User: The target is membrane-bound inhibitor of C-type lysozyme, from Pseudomonadota: MKRAIFCLTVLSVLATGACSRLHRGPDVQTLHYQCGTTPLTVRQNNRLSQVSLILDGKQLTLPQVASASGVRYDNGHYSFWSKGNRAFIERDGRVIIDDCILNGESGK

The starting design is an 82-residue minibinder: DEEEVSREELERFAREALREFLRREGRFDAKKFDRFLEAAAERNPEKFKNYRFFPAAEDGRLRINVMGGKGSFSYTFIFKIQ

Co-folded model of the target and the binder:
Amino acid sequence: MKRAIFCLTVLSVLATGACSRLHRGPDVQTLHYQCGTTPLTVRQNNRLSQVSLILDGKQLTLPQVASASGVRYDNGHYSFWSKGNRAFIERDGRVIIDDCILNGESGK
Amino acid sequence: DEEEVSREELERFAREALREFLRREGRFDAKKFDRFLEAAAERNPEKFKNYRFFPAAEDGRLRINVMGGKGSFSYTFIFKIQ
């Protein structure tokens, strides 16, 4: 009399292996900030090294630029600048949206 | 609960950090200064845990944007490097 216990064990191992090949990290992430009382949604495209956001009813796309501190995206007029869970926006060298905090994080 | 750090105290902290950095390093390097400033703030977390410092060097000047505190506002400080 033979038991099927051995065959069941082998099938379990094969099923586990198949699940791991299906996942890749996303090239695009949606980041939700709170800037005081104003929400800010930023789409980060890691493949293109750019972010997109809507500001004053316009969609802005900002390419990444070199930065000594954190990560900065700048199109010559607008700058989105992030470090850890904090970010801000400049227009023409002036801060126009300050102290944005990534939702789901607090403090530093 | 958390006390706000005055503009004058934030500016003094940043200026003293720059002075000490230049004394130790002998020249300015923006990426090294960013790490130095962050480490200096971490040595006094009761005071600075809710602040973020964004230094950038441009045209012989150091600009530091400071974000945080309870007021949800920012400061910008400008120092000569040379």

Where do they meet?

Model: The binder's strands cover target strand residues including W81, K83, R86, F88 and E90, and reach the target loop bearing D98 and D99. Its second helix meets another target loop at A68 and S69. The structures are computed, so every effect on binding is a prediction rather than a measurement. Each round is compared with the baseline, the best design so far.

User: Binder K31, in helix 2, rests against target A68, while loop residue K49 has no steady contact. What about K to S at position 31 and K to Y at position 49?

Model: The pair is predicted to be strongly deleterious and is dropped. No reliable pose emerges, so the cause is unclear.

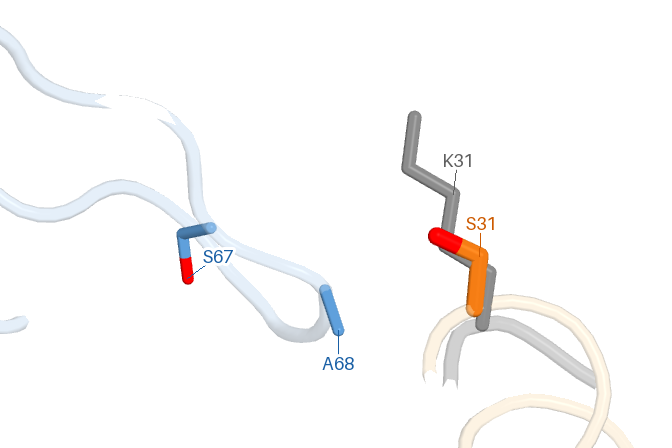
K to S at position 31 near target S67 and A68, with the old side chain gray, the new orange and target residues blue. Here and below, any dashes link polar atoms that lie close in one sampled model; the discussion ignores those that don't recur across predictions.

User: Binder D34, in helix 2, hydrogen-bonds to target S69 and forms a salt bridge with K83; binder G68 makes a backbone hydrogen bond to target D99. What of D to Y at position 34 and G to R at position 68?

Model: This variant is predicted to bind far more weakly, so the baseline stays. It cannot be placed confidently; losing the charge pair may contribute.

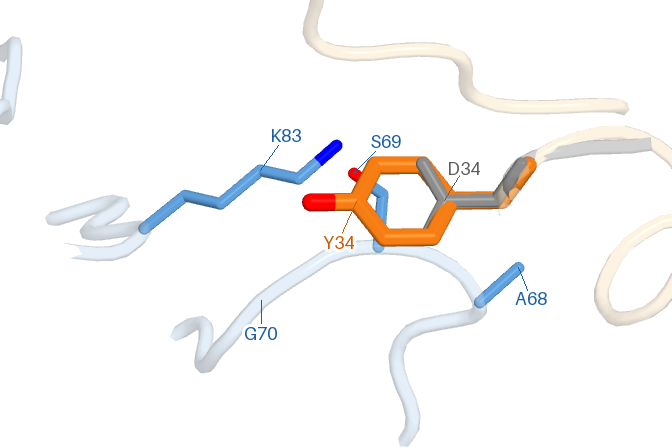
D to Y at position 34, overlaid on the earlier pose, near target S69 and K83.

User: On the binder's strands, P55 touches target S69, while N65 touches target F88 and hydrogen-bonds to E90. How do P to V at position 55 and N to V at position 65 fare?

Model: Together they are predicted to be beneficial, and both enter the baseline. V55 makes a backbone hydrogen bond to target S69, and V65 keeps F88 but loses E90. Valine suits strands and has the backbone NH that proline lacks, which may help, though neither mutation is isolated.

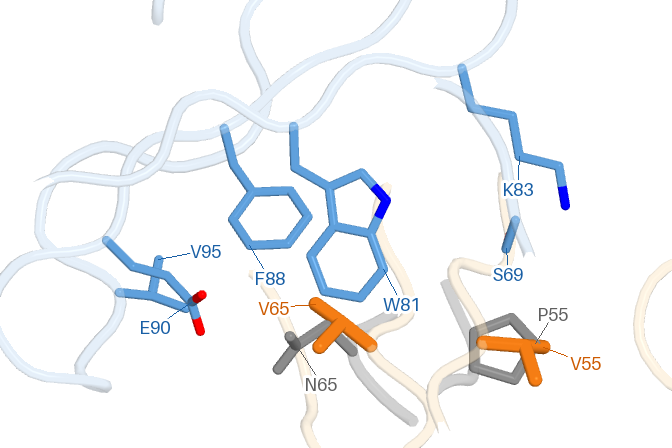
P to V at position 55 and N to V at position 65, near target S69, F88 and E90.

User: In binder strand 1, R52 lies against target K83 and R86, and F54 against W81, S82, K83, R86 and F88. What about R to N at position 52 and F to Y at position 54?

Model: Much weaker binding is predicted, and neither is kept. N52 only grazes target R86, while Y54 loses S82 and R86. Thinner packing probably contributes.

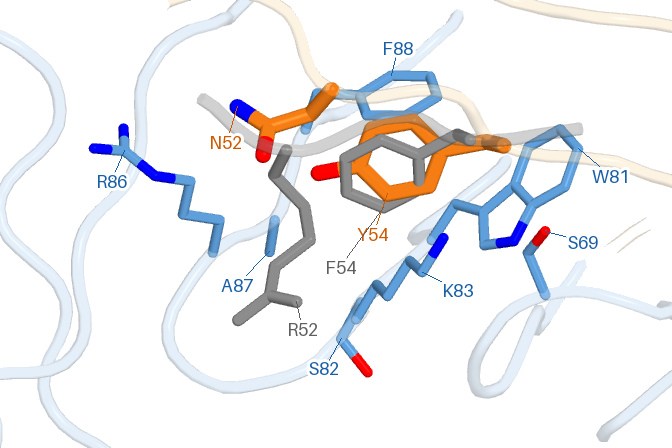
R to N at position 52 and F to Y at position 54, near target W81, K83 and R86.

User: Binder D34 now also touches target A68, and loop residue N50 has a backbone hydrogen bond to target R86. What follows D to L at position 34 and N to Y at position 50?

Model: They are predicted to be highly deleterious and are discarded. There is no dependable pose, perhaps partly because leucine cannot replace aspartate's polar bonds.

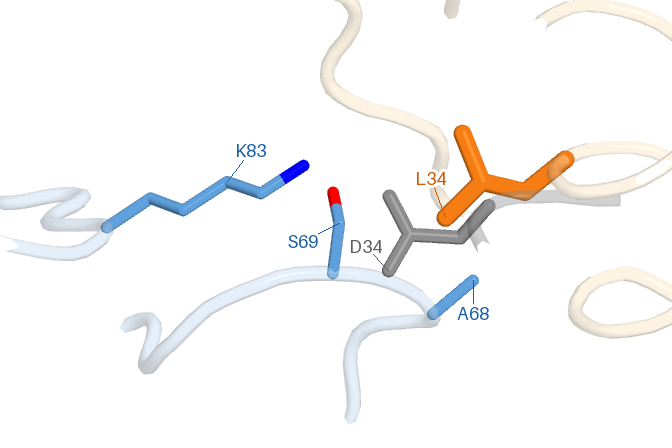
D to L at position 34, near target A68, S69 and K83.

User: Binder R63, in strand 2, pairs with target E90 but sits near the like-charged R72. Suppose R to I at position 63 accompanies F to Y at position 54?

Model: The design is predicted to bind more weakly, leaving the baseline unchanged. I63 makes no steady contact, and Y54 again loses target S82 and R86. A new salt bridge from binder R52 to target D99 apparently fails to compensate.

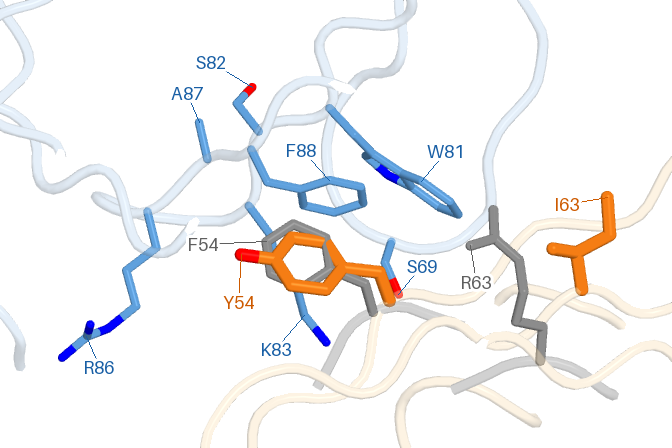
F to Y at position 54 and R to I at position 63, with target W81, S82 and F88.

User: Binder loop residue S72 grazes target G36, D98 and D99. What about S to Y at position 72, with D to H at position 34, target K83's partner?

Model: The predicted effect is strongly deleterious, so both are dropped. No convincing complex forms, possibly because histidine lacks the negative charge.

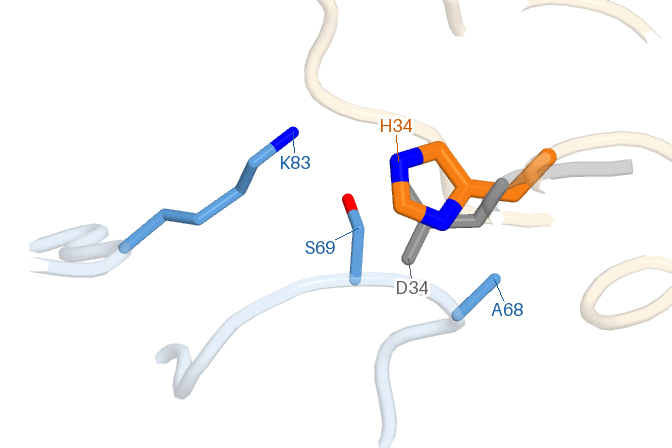
D to H at position 34, near target S69 and K83.

User: Binder D34 and F54 both contact target K83. What of D to R at position 34 and F to R at position 54?

Model: This pair is predicted to bind far more weakly and is set aside. Its placement is uncertain, but arginines could repel that lysine.

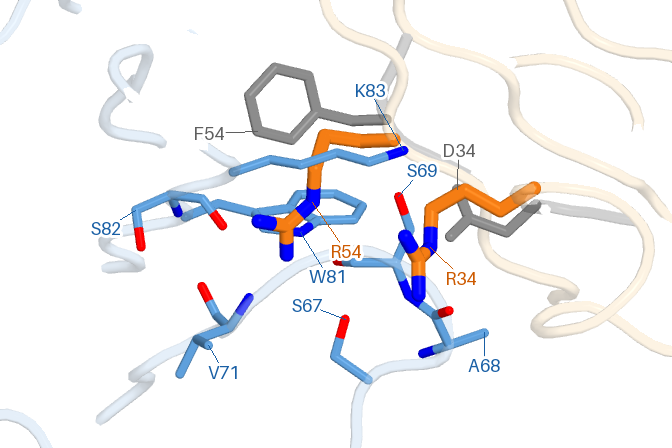
D to R at position 34 and F to R at position 54, overlaid on the earlier pose, near target W81 and K83.

User: Binder D34 and V55 both bond to target S69. How about D to L at position 34 and V to Y at position 55?

Model: The baseline holds, as the mutations are predicted to be severely deleterious. Without a trustworthy pose, lost charge and added bulk are both possible causes.

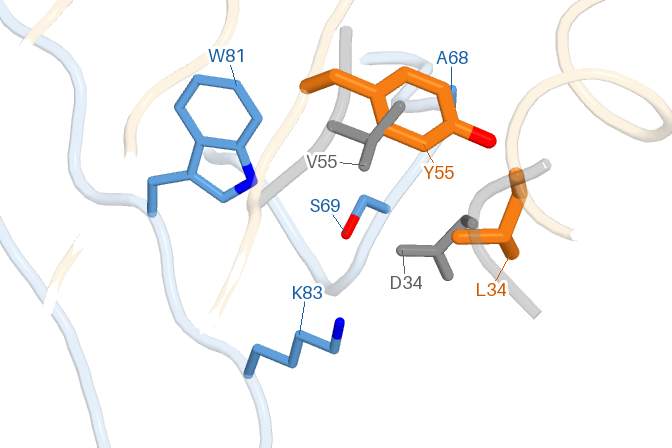
D to L at position 34 and V to Y at position 55, near target S69 and W81.

User: Binder loop residue G68 now only brushes target R86 and D99. What about G to T at position 68, with D to Y at position 34, beside target K83?

Model: Binding is predicted to be much weaker, and neither carries forward. Y34 touches target S69 and hydrogen-bonds to K83, while T68 has no steady partner. A neutral hydrogen bond may be a poor substitute for the salt bridge.

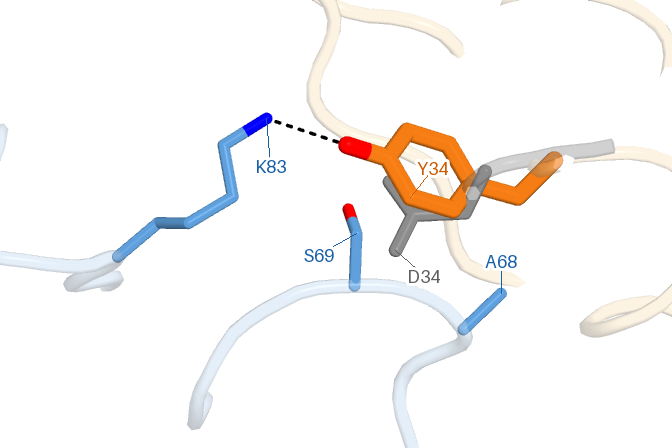
D to Y at position 34, near target A68, S69 and K83.

User: At the binder's contacts with target K83, what do D to E at position 34 and F to S at position 54 do?

Model: They are predicted to be strongly deleterious and are rejected. No reliable pose appears although the charge remains, suggesting that the aromatic ring, the acid's length or both matter.

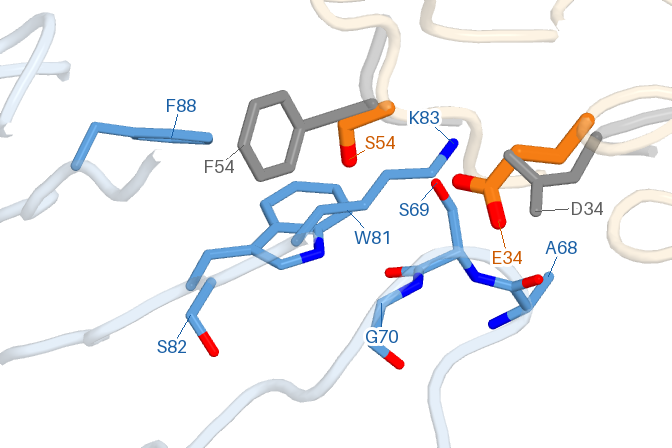
D to E at position 34 and F to S at position 54, overlaid on the earlier pose, near target W81 and K83.

User: Binder E58, in strand 1, has no steady contact, while R63 pairs with target E90. What of E to I at position 58 and R to P at position 63?

Model: Far weaker binding is predicted, so the baseline stands. The pose is unresolved; proline removes the charge and may disrupt strand 2.

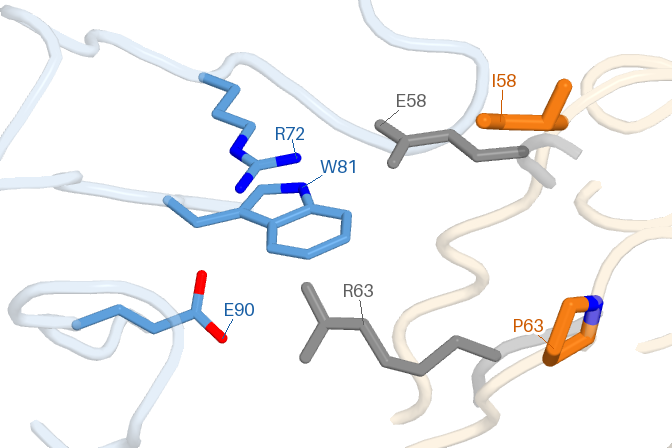
E to I at position 58 and R to P at position 63, overlaid on the earlier pose, near target R72 and E90.

User: Binder A56 sits against target W81, and V65 against target F88. What about A to F at position 56 and V to F at position 65?

Model: This combination is predicted to be highly deleterious and is dropped. Both rings keep those partners and F65 adds target V95, but binder S74 loses its backbone bond to target D98. The contacts hardly explain so large an effect; crowding is one possibility.

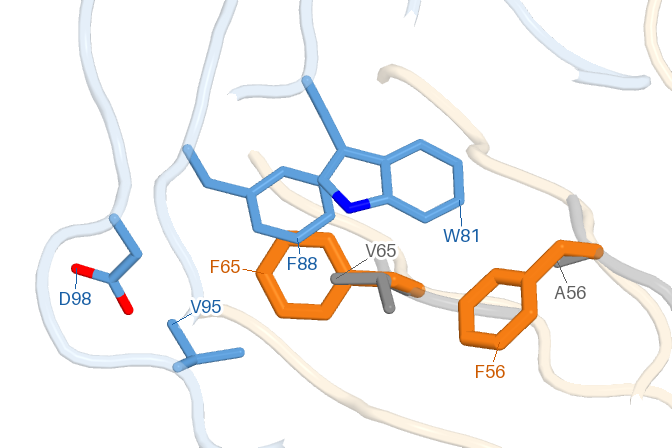
A to F at position 56 and V to F at position 65, near target W81, F88 and V95.

User: Binder M67, in strand 2, touches target F88, D98 and D99; T76, in binder strand 3, has no steady partner. How do M to I at position 67 and T to V at position 76 fare?

Model: The design is predicted to bind more tightly and becomes the baseline. I67 nestles against target R86, A87, F88 and D99, V76 brushes V95, and binder S72 gains a hydrogen bond to D99. Snugger packing may outweigh the losses, which include binder N50's bond to target R86, but neither mutation can be credited alone.

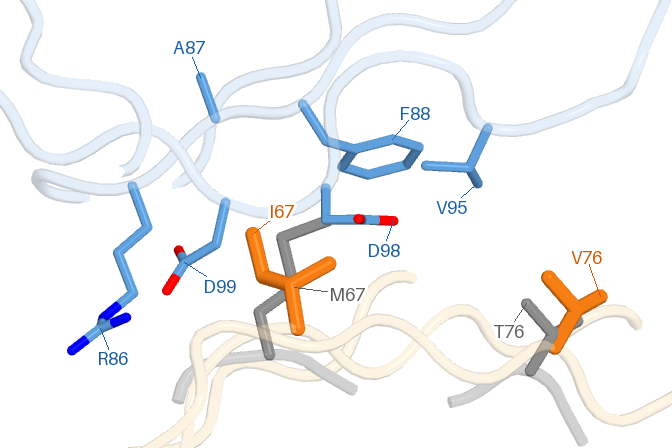
M to I at position 67 and T to V at position 76, near target A87, F88 and V95.

User: Binder F54 now touches target W81, S82, K83 and F88; binder loop residue G69 has no steady contact. What about F to Y at position 54 and G to S at position 69?

Model: They are predicted to be strongly deleterious and are not kept. Y54 loses target S82, S69 grazes target D99, and binder I67 loses R86 and A87, suggesting a shifted fit.

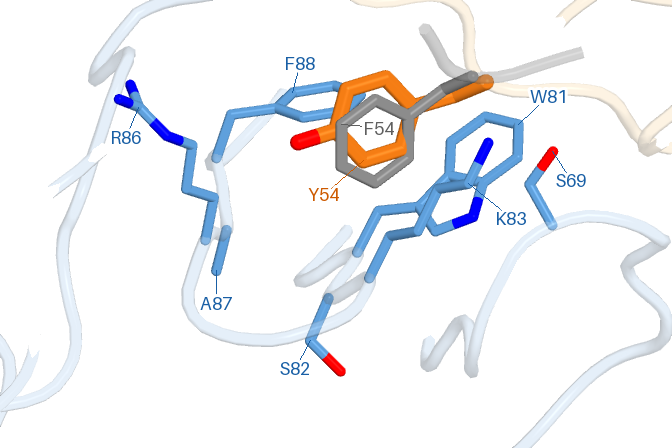
F to Y at position 54, near target W81, S82 and F88.

User: Neither E4 nor G69, both in binder loops, steadily touches the target. What of E to P at position 4 and G to S at position 69?

Model: This variant is predicted to bind much more weakly, so the baseline remains. Binder S69 skims target R86 and D99, and I67 again loses R86 and A87. The repetition hints that the loop needs glycine's flexibility, though that mutation is never tested alone.

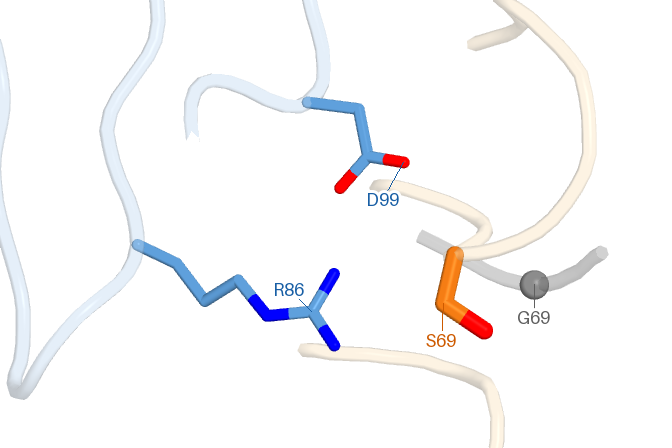
G to S at position 69, near target R86 and D99.

User: Which design is best overall?

Model: The one carrying V55, V65, I67 and V76, predicted to bind far more tightly than the start: DEEEVSREELERFAREALREFLRREGRFDAKKFDRFLEAAAERNPEKFKNYRFFVAAEDGRLRIVVIGGKGSFSYVFIFKIQ

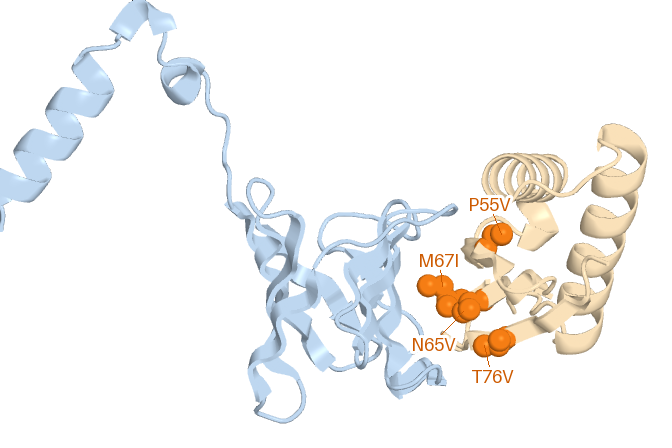
The final complex, with the target pale blue, the binder pale orange and changed side chains as orange spheres.

User: What does this target want from a binder?

Model: Mutations come in pairs here, so individual preferences are inferences. The predictions favor aspartate at binder position 34 for target S69 and K83, phenylalanine at 54 against W81, S82, K83 and F88, and arginine at 63 for E90. They favor compact hydrophobic residues along the binder's strands, namely V55, A56, V65, I67 and V76, with binder S72 and S74 hydrogen-bonding to target D99 and D98. They disfavor replacing binder D34 or F54, adding aromatic bulk at 55, 56 or 65, placing proline at 63, and giving side chains to the loop glycines at 68 and 69.